Antibody Fv variants against UPF0235 protein E6G03_13695

The target was UPF0235 protein E6G03_13695 from Actinomycetota, with the sequence: MDAVSTRLRLRVSPGANRGGVVGRYGQAWKVRVAAPPEGGRANDAVVRLLAETLAVPRDAVRIVSGQGARDKIVELTGIDETQTERRLSSAVRKEQVS

The starting Fv, numbered sequentially along each chain, was: VH: QVQLQESGPGLVKPSETLSLTCTVSGFSVSSYSWHWVRQAPGKGLEWLGVIFSNGWTPYNTPFTSRLTISVDTSKNQFSLKLSSVTAADTAVYYCAREDPDYFDHWGQGTLVTVSS VL: EIVLTQSPDFQSVTPKEKVTITCRASQSVLEFLHWYQQKPDQSPKLLIKHASTLHSGIPSRFSGSGSGTDFTLTINSLEAEDAATYYCQQDVRVPITFGQGTKLEIK

Modelled complex:
Amino acid sequence: MDAVSTRLRLRVSPGANRGGVVGRYGQAWKVRVAAPPEGGRANDAVVRLLAETLAVPRDAVRIVSGQGARDKIVELTGIDETQTERRLSSAVRKEQVS
Amino acid sequence: QVQLQESGPGLVKPSETLSLTCTVSGFSVSSYSWHWVRQAPGKGLEWLGVIFSNGWTPYNTPFTSRLTISVDTSKNQFSLKLSSVTAADTAVYYCAREDPDYFDHWGQGTLVTVSS
Amino acid sequence: EIVLTQSPDFQSVTPKEKVTITCRASQSVLEFLHWYQQKPDQSPKLLIKHASTLHSGIPSRFSGSGSGTDFTLTINSLEAEDAATYYCQQDVRVPITFGQGTKLEIK
């Protein structure tokens, strides 16, 4: 069993000036994206943000629920929950400094 | 126009359950996030919790064991139940819509008094 | 939990005066800070969203500034109807929190 998979709950804030991981939001992570709320562009922005933040390929990031909604579930292949949490927390600290 | 209206009993006995309903008009309750916020007499605003459009319900930490927020889509309503109330739960209770990151619409508020 | 501390708690103000209210967050809330006005016996009303964006229908004498931890609400030429309590609120993370409020009264 080579593939580890982690599910991530997101609260997406669209229409921002730039993308970023905002912080914990209940059992979800709040992220912001610079795309309008319409499905395809916001979803592409979420995938790019997570792939860059988690240092995984884009095809390792798949939206499995909420493609047309602000509350999304994403499946991450090749990264476990512990590393996912660590990298998201690091991204929040970087946003708070900049 | 979007309108939110709180309803429920204004008087609740200690140890019983406070139950409120927010009736939404002008929009589908399924399309937004809905919050409960309260304000004790002469005090500030206190966030209680939210129900997201996908049914997830984060609650403020002191209320996690006592609070339930739910949706009734057939009546276009969402509701608050707060169990085991004490005098400290006496407050004006507001329902509010979040869109997208702030409370753009508020109900008029309803005073709930917890008293013997 | 993110604590929002407003200053001042109370201020007596004269019409046409410039009024400044501050909100300081215990940790960065980025631009996710909003301002509300609450008149006696009324619900809160949104004034400023995302730190500096004026909500639709709000008079231009209101403005907001800041990011991160330090935020300011300004009323450039106070009018009598601006006597109210003002709250800041963050939604960068749950639990959502409000400042303790700033009450403005007319002298």
């Amino acid at each position: 069993m080579d593939a580890v998979s982690t599910r991530l709950r997101l609260r997406v804030s669209p229409g921002a000036n730039r993308g970023g991981v905002v912080g914990r939001y209940g059992q979800a992570w709040k992220v912001r994206v610079a795309a309008p709320p319409e499905g395809g562009r916001a979803n592409d922005a979420v995938v790019r943000l997570l792939a860059e933040t988690l240092a995984v390929p884009r095809d390792a990031v798949r939206i499995v629920s909420g493609q047309g909604a602000r509350d999304k579930i994403v499946e991450l292949t090749g990264i476990d929950e512990t590393q996912t949490e660590r990298r998201l927390s690091s991204a929040v600290r970087k946003e708070q400094v900049s | 126009q979007v309108q939110l209206q709180e309803s429920g009993p204004g008087l609740v006995k200690p140890s019983e359950t406070l139950s409120l309903t927010c009736t939404v008009s002008g929009f589908s309750v399924s399309s937004y996030s809905w919050h409960w916020v309260r304000q004790a007499p002469g005090k500030g605003l206190e966030w209680l919790g939210v129900i997201f459009s996908n049914g997830w319900t984060p609650y403020n930490t002191p209320f996690t064991s006592r609070l339930t927020i739910s949706v009734d889509t057939s009546k276009n309503q969402f509701s608050l139940k707060l169990s085991s109330v004490t005098a400290a739960d006496t407050a004006v209770y507001y329902c509010a819509r979040e869109d997208p990151d702030y409370f753009d619409h508020w109900g008029q508020g309803t005073l709930v008094t917890v008293s013997s | 939990e993110i604590v929002l501390t407003q200053s001042p708690d109370f201020q007596s103000v004269t019409p046409k005066e410039k009024v400044t209210i501050t909100c300081r967050a215990s940790q960065s809330v980025l631009e996710f800070l909003h301002w509300y006005q609450q008149k006696p016996d009324q619900s809160p009303k949104l004034l400023i969203k995302h730190a500096s964006t004026l909500h639709s229908g709000i008079p231009s004498r209101f403005s907001g500034s800041g990011s991160g931890t330090d935020f300011t609400l300004t009323i450039n030429s106070l009018e009598a109807e601006d006597a109210a309590t003002y709250y800041c609120q963050q939604d960068v993370r749950v639990p959502i929190t409000f400042g303790q409020g700033t009450k403005l009264e007319i002298k």

All structures and effects on binding described here were predicted by computation, and none was measured.

The first mutant carried light-chain Glu31Asp/Arg93Ser. Glu31 in CDR-L1 had formed a salt bridge with target Arg32, while Arg93 in CDR-L3 had only grazed target Arg24 and Tyr25. The pair was predicted to improve binding and became the baseline. Asp31 kept the salt bridge and Ser93 stayed peripheral. Heavy-chain Phe52 gained contact with target Arg11, and light-chain Val94 lost contact with target Gly26. Removing a positive charge near this arginine-rich surface may have helped, but neither change was tested alone.

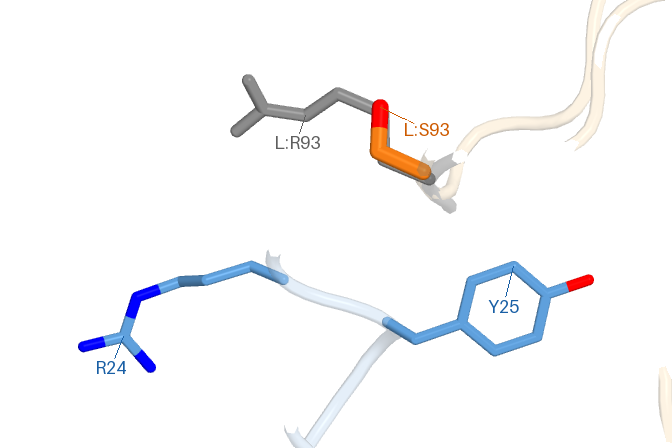
Light-chain Arg93Ser, with the old side chain in gray, the new one in orange, and target Arg24 and Tyr25 in blue. Only one of the repeated predictions is pictured each time, with dashes for its possible hydrogen bonds; a bond that most other predictions lack is treated as absent in the text.

Light-chain Phe32Arg replaced a CDR-L1 ring that lay against target Ser13, Val22, Lys30 and Arg32. This mutant was inferior to the baseline by the score. The arginine kept only the packing with target Val22 and sat close to the like charge of target Arg32. Contacts formed elsewhere, including a salt bridge from heavy-chain Glu98 to target Lys30, but light-chain Asp31 lost its own. Repulsion and reduced packing probably outweighed the gains.

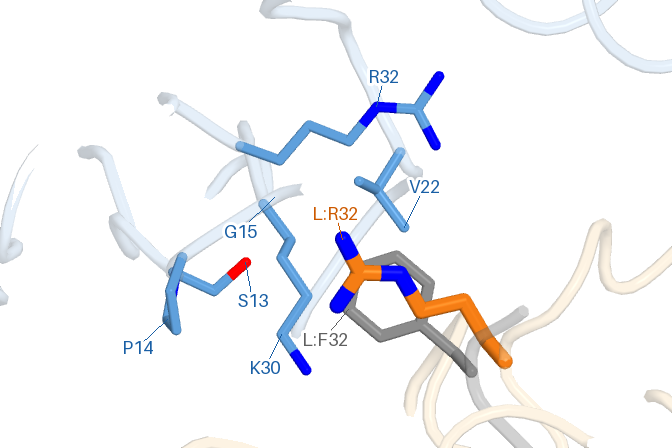
Light-chain Phe32Arg among target Ser13, Val22, Lys30 and Arg32.

Heavy-chain Trp56Leu/light-chain Asp91His altered two loops. Trp56 in CDR-H2 had rested on target Arg9, Ala28 and Ile73, and Asp91 in CDR-L3 had held target Lys30 through a salt bridge and a backbone hydrogen bond. The changes were predicted to impair binding severely. No reliable bound structure emerged. Losing the acidic partner of target Lys30 was a plausible cause, although the smaller side chain at heavy-chain 56 could also have mattered.

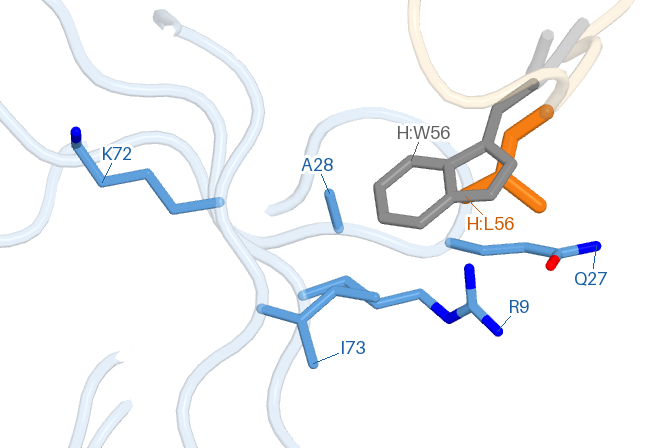
Heavy-chain Trp56Leu beside target Arg9, Ala28 and Ile73.

In heavy-chain Trp56Gln/light-chain Asp31Lys, the same tryptophan was exchanged along with the aspartate that paired with target Arg32. By the score, the result was far inferior. The Fv could not be placed with confidence, leaving its contacts unknown. Lysine would have faced an arginine, so an attraction may have turned into a repulsion, but that effect was not isolated.

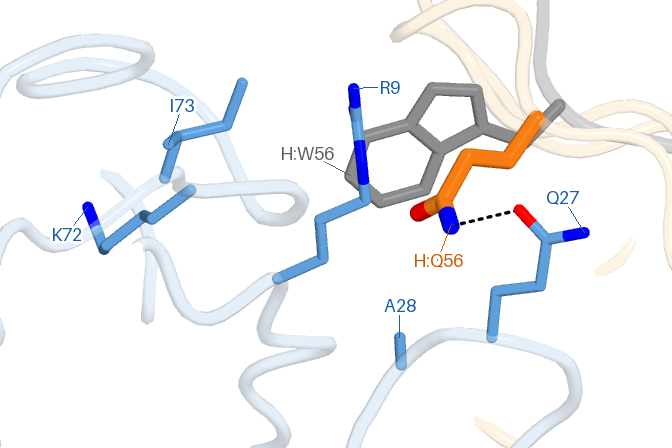
Heavy-chain Trp56Gln with target Arg9, Gln27, Ala28 and Ile73.

Heavy-chain Trp56Gln/light-chain Ser93Phe again removed the ring over target Arg9, Ala28 and Ile73, and enlarged a serine at the fringe of target Arg24 and Tyr25. This combination was predicted to diminish binding greatly. Its docking was uncertain, so the contacts could not show whether lost packing, added bulk or both were responsible.

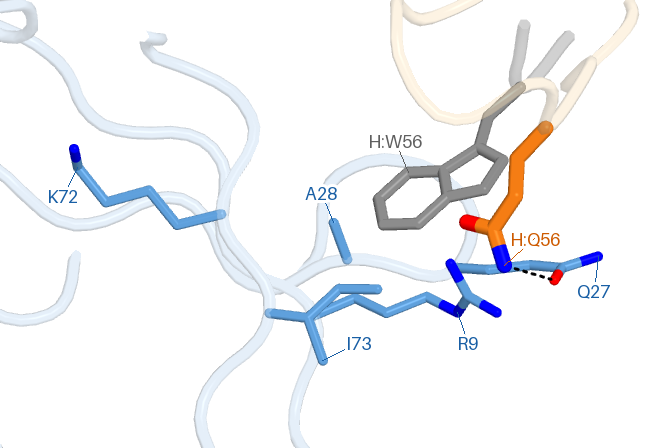
Heavy-chain Trp56Gln near target Arg9, Ala28, Lys72 and Ile73.

The next mutant was heavy-chain Asp101Leu/light-chain Leu30Tyr. Asp101 in CDR-H3 had hydrogen-bonded to target Ser13 and formed salt bridges with target Lys30 and Arg70, while Leu30 in CDR-L1 had leaned on target Val22 and Glu95. The score put it far below the baseline. There was no dependable model of the complex. Leucine cannot make the polar side-chain contacts of aspartate, a likely cost, and the larger tyrosine may have added to it.

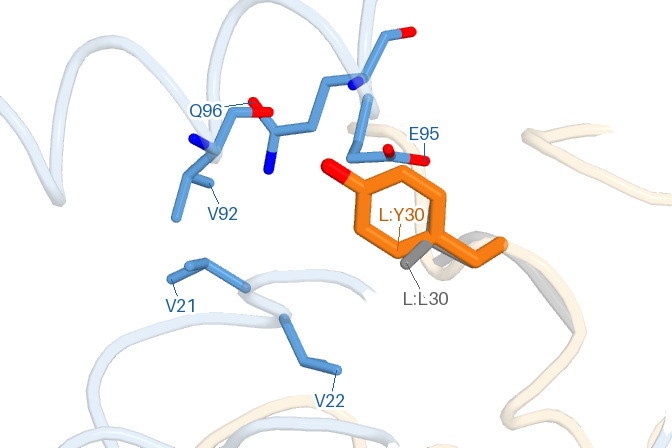
Light-chain Leu30Tyr overlaid on the baseline pose, with target Val22, Glu95 and Gln96.

Light-chain Ser93Tyr/Val94Tyr put two aromatic rings into CDR-L3, where Ser93 had brushed target Arg24 and Tyr25 and Val94 had packed against target Tyr25. Binding was predicted to be strongly impaired. No well-defined binding orientation was found, possibly because the loop had too little room for the rings.

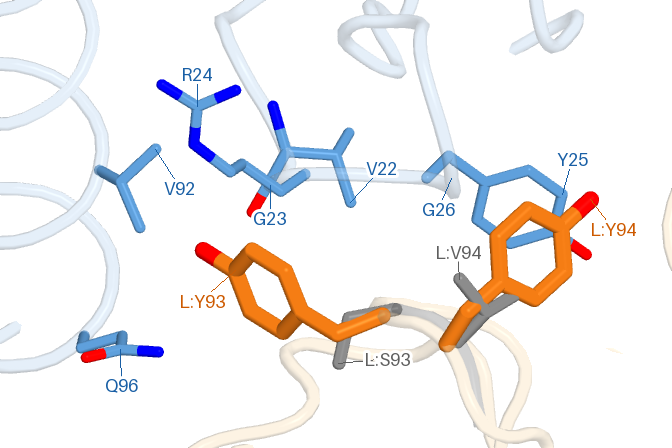
Light-chain Ser93Tyr/Val94Tyr overlaid on the baseline pose, with target Arg24, Tyr25 and Gly26.

Light-chain Asp31Gln/His50Trp changed the salt-bridge partner of target Arg32 and a CDR-L2 histidine that only just reached the same arginine. The mutant was predicted to diminish binding. Gln31 made only marginal contact with target Arg32, as did Trp50 with target Pro14. Heavy-chain Ser53 gained a backbone hydrogen bond to target Asp71, but some packing against target Arg11 and Val22 disappeared. The tryptophan seemingly offered little in return for the lost charge pair.

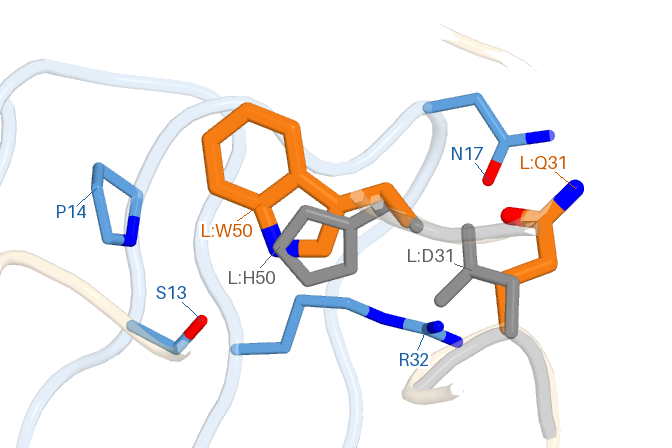
Light-chain Asp31Gln/His50Trp beside target Pro14 and Arg32.

Heavy-chain Glu98Met replaced a CDR-H3 acid that formed a salt bridge with target Arg11. It was superior by the score and was carried into the baseline. Met98 itself only skimmed target Arg11 and Tyr25, but its neighbors made new contacts. Heavy-chain Asp99 formed a salt bridge with target Arg70, and heavy-chain Pro100 packed against that arginine while its backbone hydrogen bond switched from target Arg70 to Arg11. Heavy-chain Ser33 lost its hydrogen bond to target Arg11, and heavy-chain Asn54 its packing with target Asp71. A better-seated CDR-H3 was apparently worth more than the original salt bridge.

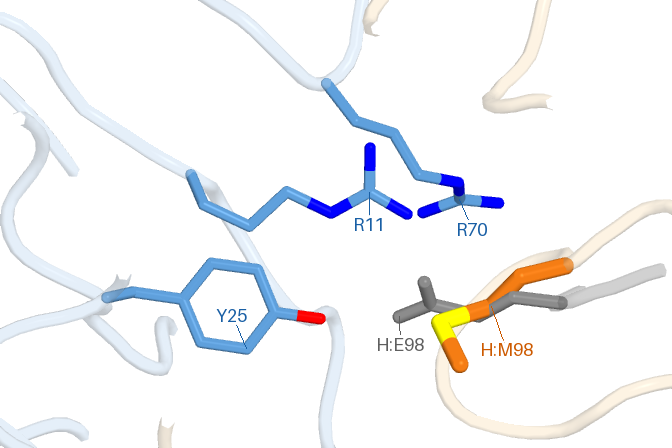
Heavy-chain Glu98Met with target Arg11, Tyr25 and Arg70.

Light-chain Val94Tyr, now on its own, replaced the valine lying against target Tyr25. It was predicted to impair binding sharply. The complex could not be modelled with confidence. Tyrosine here was thus unfavorable even without a second ring beside it, perhaps because it was too broad and rigid for the space.

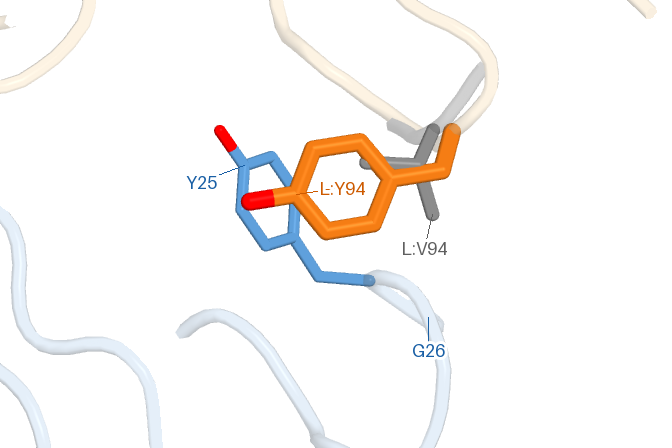
Light-chain Val94Tyr overlaid on the baseline pose, with target Tyr25 and Gly26.

Heavy-chain Tyr32Leu/Phe52Tyr involved a CDR-H1 tyrosine in slight contact with target Asp71 and a CDR-H2 phenylalanine set against target Arg11, Tyr25 and Asp71. This mutant was far inferior by the score. It yielded no trustworthy structure to explain why. The added hydroxyl may have crowded the site, or Tyr32 may have supported the surrounding loops.

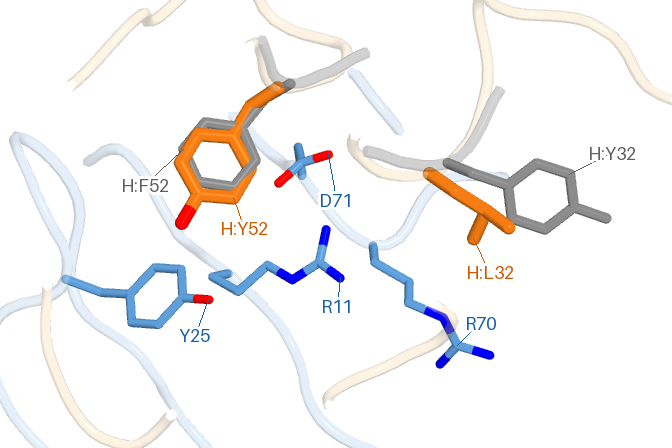
Heavy-chain Tyr32Leu/Phe52Tyr overlaid on the baseline pose, with target Arg11, Tyr25 and Asp71.

Heavy-chain Ser53Lys placed a positive charge where a CDR-H2 serine had hydrogen-bonded to target Asp71. The change was predicted to diminish binding by a wide margin. Despite the opposite charges, lysine hardly engaged the aspartate. Heavy-chain Pro100 also lost its packing with target Arg70, although new polar contacts to that arginine appeared. Lysine was probably too long to reproduce the close-range bond of serine.

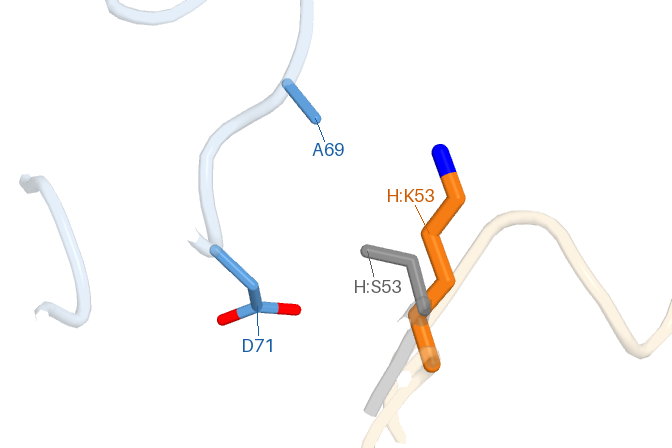
Heavy-chain Ser53Lys next to target Ala69 and Asp71.

Heavy-chain Phe52Ala/light-chain Val94Met removed the ring that touched target Arg11, Tyr25 and Asp71, and lengthened the light-chain residue that also met target Tyr25. Together they were predicted to boost binding, and both entered the baseline. Ala52 retained contact only with target Asp71, while Met94 covered target Tyr25 and Gly26. Less bulk on one side of target Tyr25 and a flexible chain on another may have given a better fit, but the credit could not be divided.

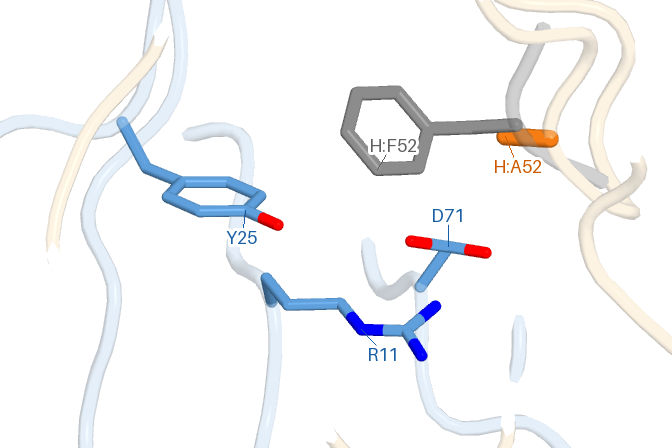
Heavy-chain Phe52Ala with target Arg11, Tyr25 and Asp71.

Heavy-chain Ala52Lys then exchanged the alanine resting against target Asp71. Relative to the baseline, it was far inferior by the score. No convincing bound arrangement was obtained. A long, positive side chain may have been repelled by nearby target Arg11, whatever the aspartate could offer.

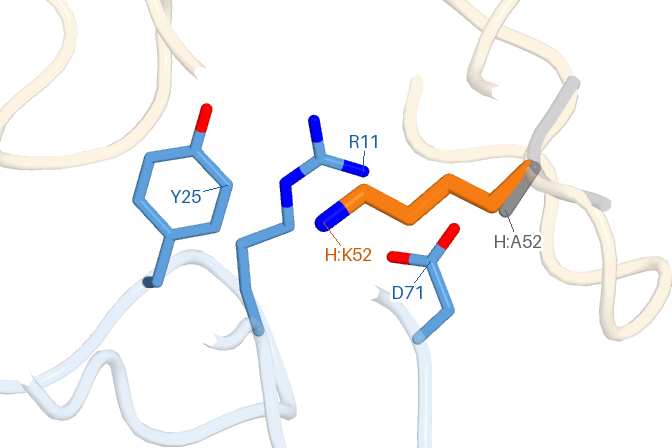
Heavy-chain Ala52Lys overlaid on the baseline pose, with target Arg11, Tyr25 and Asp71.

Heavy-chain Trp56Asp substituted an acid for the tryptophan, which by then lay on target Arg9, Gln27 and Ala28. Predicted binding was essentially unchanged, and the baseline kept Trp56. Asp56 still packed against target Arg9 and added a salt bridge to it, while heavy-chain Ser33 and the backbone of heavy-chain Met98 gained hydrogen bonds to target Arg11. These polar contacts seemed to offset the lost packing, so an aromatic ring was not essential here in this background.

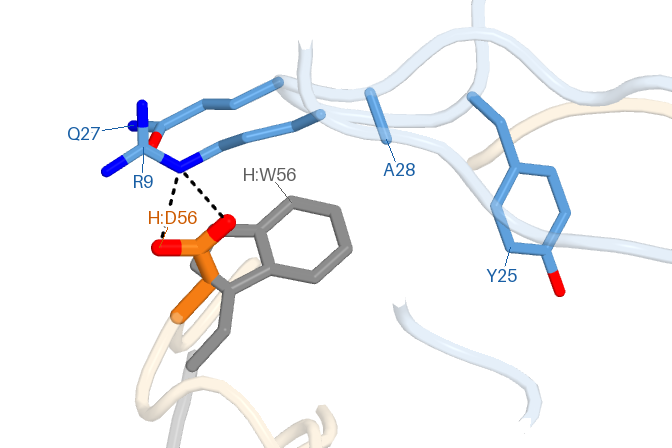
Heavy-chain Trp56Asp beside target Arg9, Gln27 and Ala28.

The best design overall combined heavy-chain Phe52Ala/Glu98Met with light-chain Glu31Asp/Arg93Ser/Val94Met. It was far superior to the start by the score, and its interface was predicted with confidence. Its sequence was: VH: QVQLQESGPGLVKPSETLSLTCTVSGFSVSSYSWHWVRQAPGKGLEWLGVIASNGWTPYNTPFTSRLTISVDTSKNQFSLKLSSVTAADTAVYYCARMDPDYFDHWGQGTLVTVSS VL: EIVLTQSPDFQSVTPKEKVTITCRASQSVLDFLHWYQQKPDQSPKLLIKHASTLHSGIPSRFSGSGSGTDFTLTINSLEAEDAATYYCQQDVSMPITFGQGTKLEIK

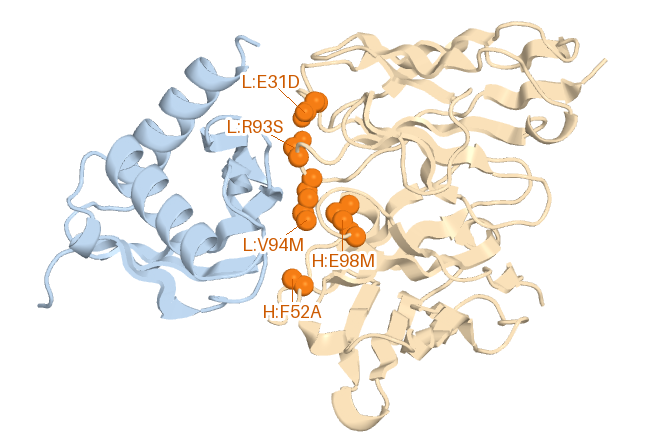
The whole final complex, with the target in pale blue, the Fv in pale orange, and side chains that differ from the start as orange spheres.

The predictions favored a binder that met this target's basic surface with acids: light-chain Asp31 at target Arg32, light-chain Asp91 and heavy-chain Asp101 at target Lys30, and heavy-chain Asp99 at target Arg70. Heavy-chain 98 was an exception, where methionine was preferred to glutamate and the backbone of heavy-chain Pro100 engaged target Arg11. The favored packing came from an aromatic ring at light-chain 32 and aliphatic side chains at light-chain 30 and 94. Near target Asp71, small residues fared best, namely serine at heavy-chain 53 and alanine at heavy-chain 52, the latter tested only with light-chain Met94. Heavy-chain 56 could meet target Arg9 with either tryptophan or aspartate. The predictions argued against positive charges at light-chain 31 and 32 or heavy-chain 52 and 53, and against tyrosine at light-chain 94. On the weaker evidence of double mutants, they also disfavored removing the acids that faced target Lys30 and Arg32.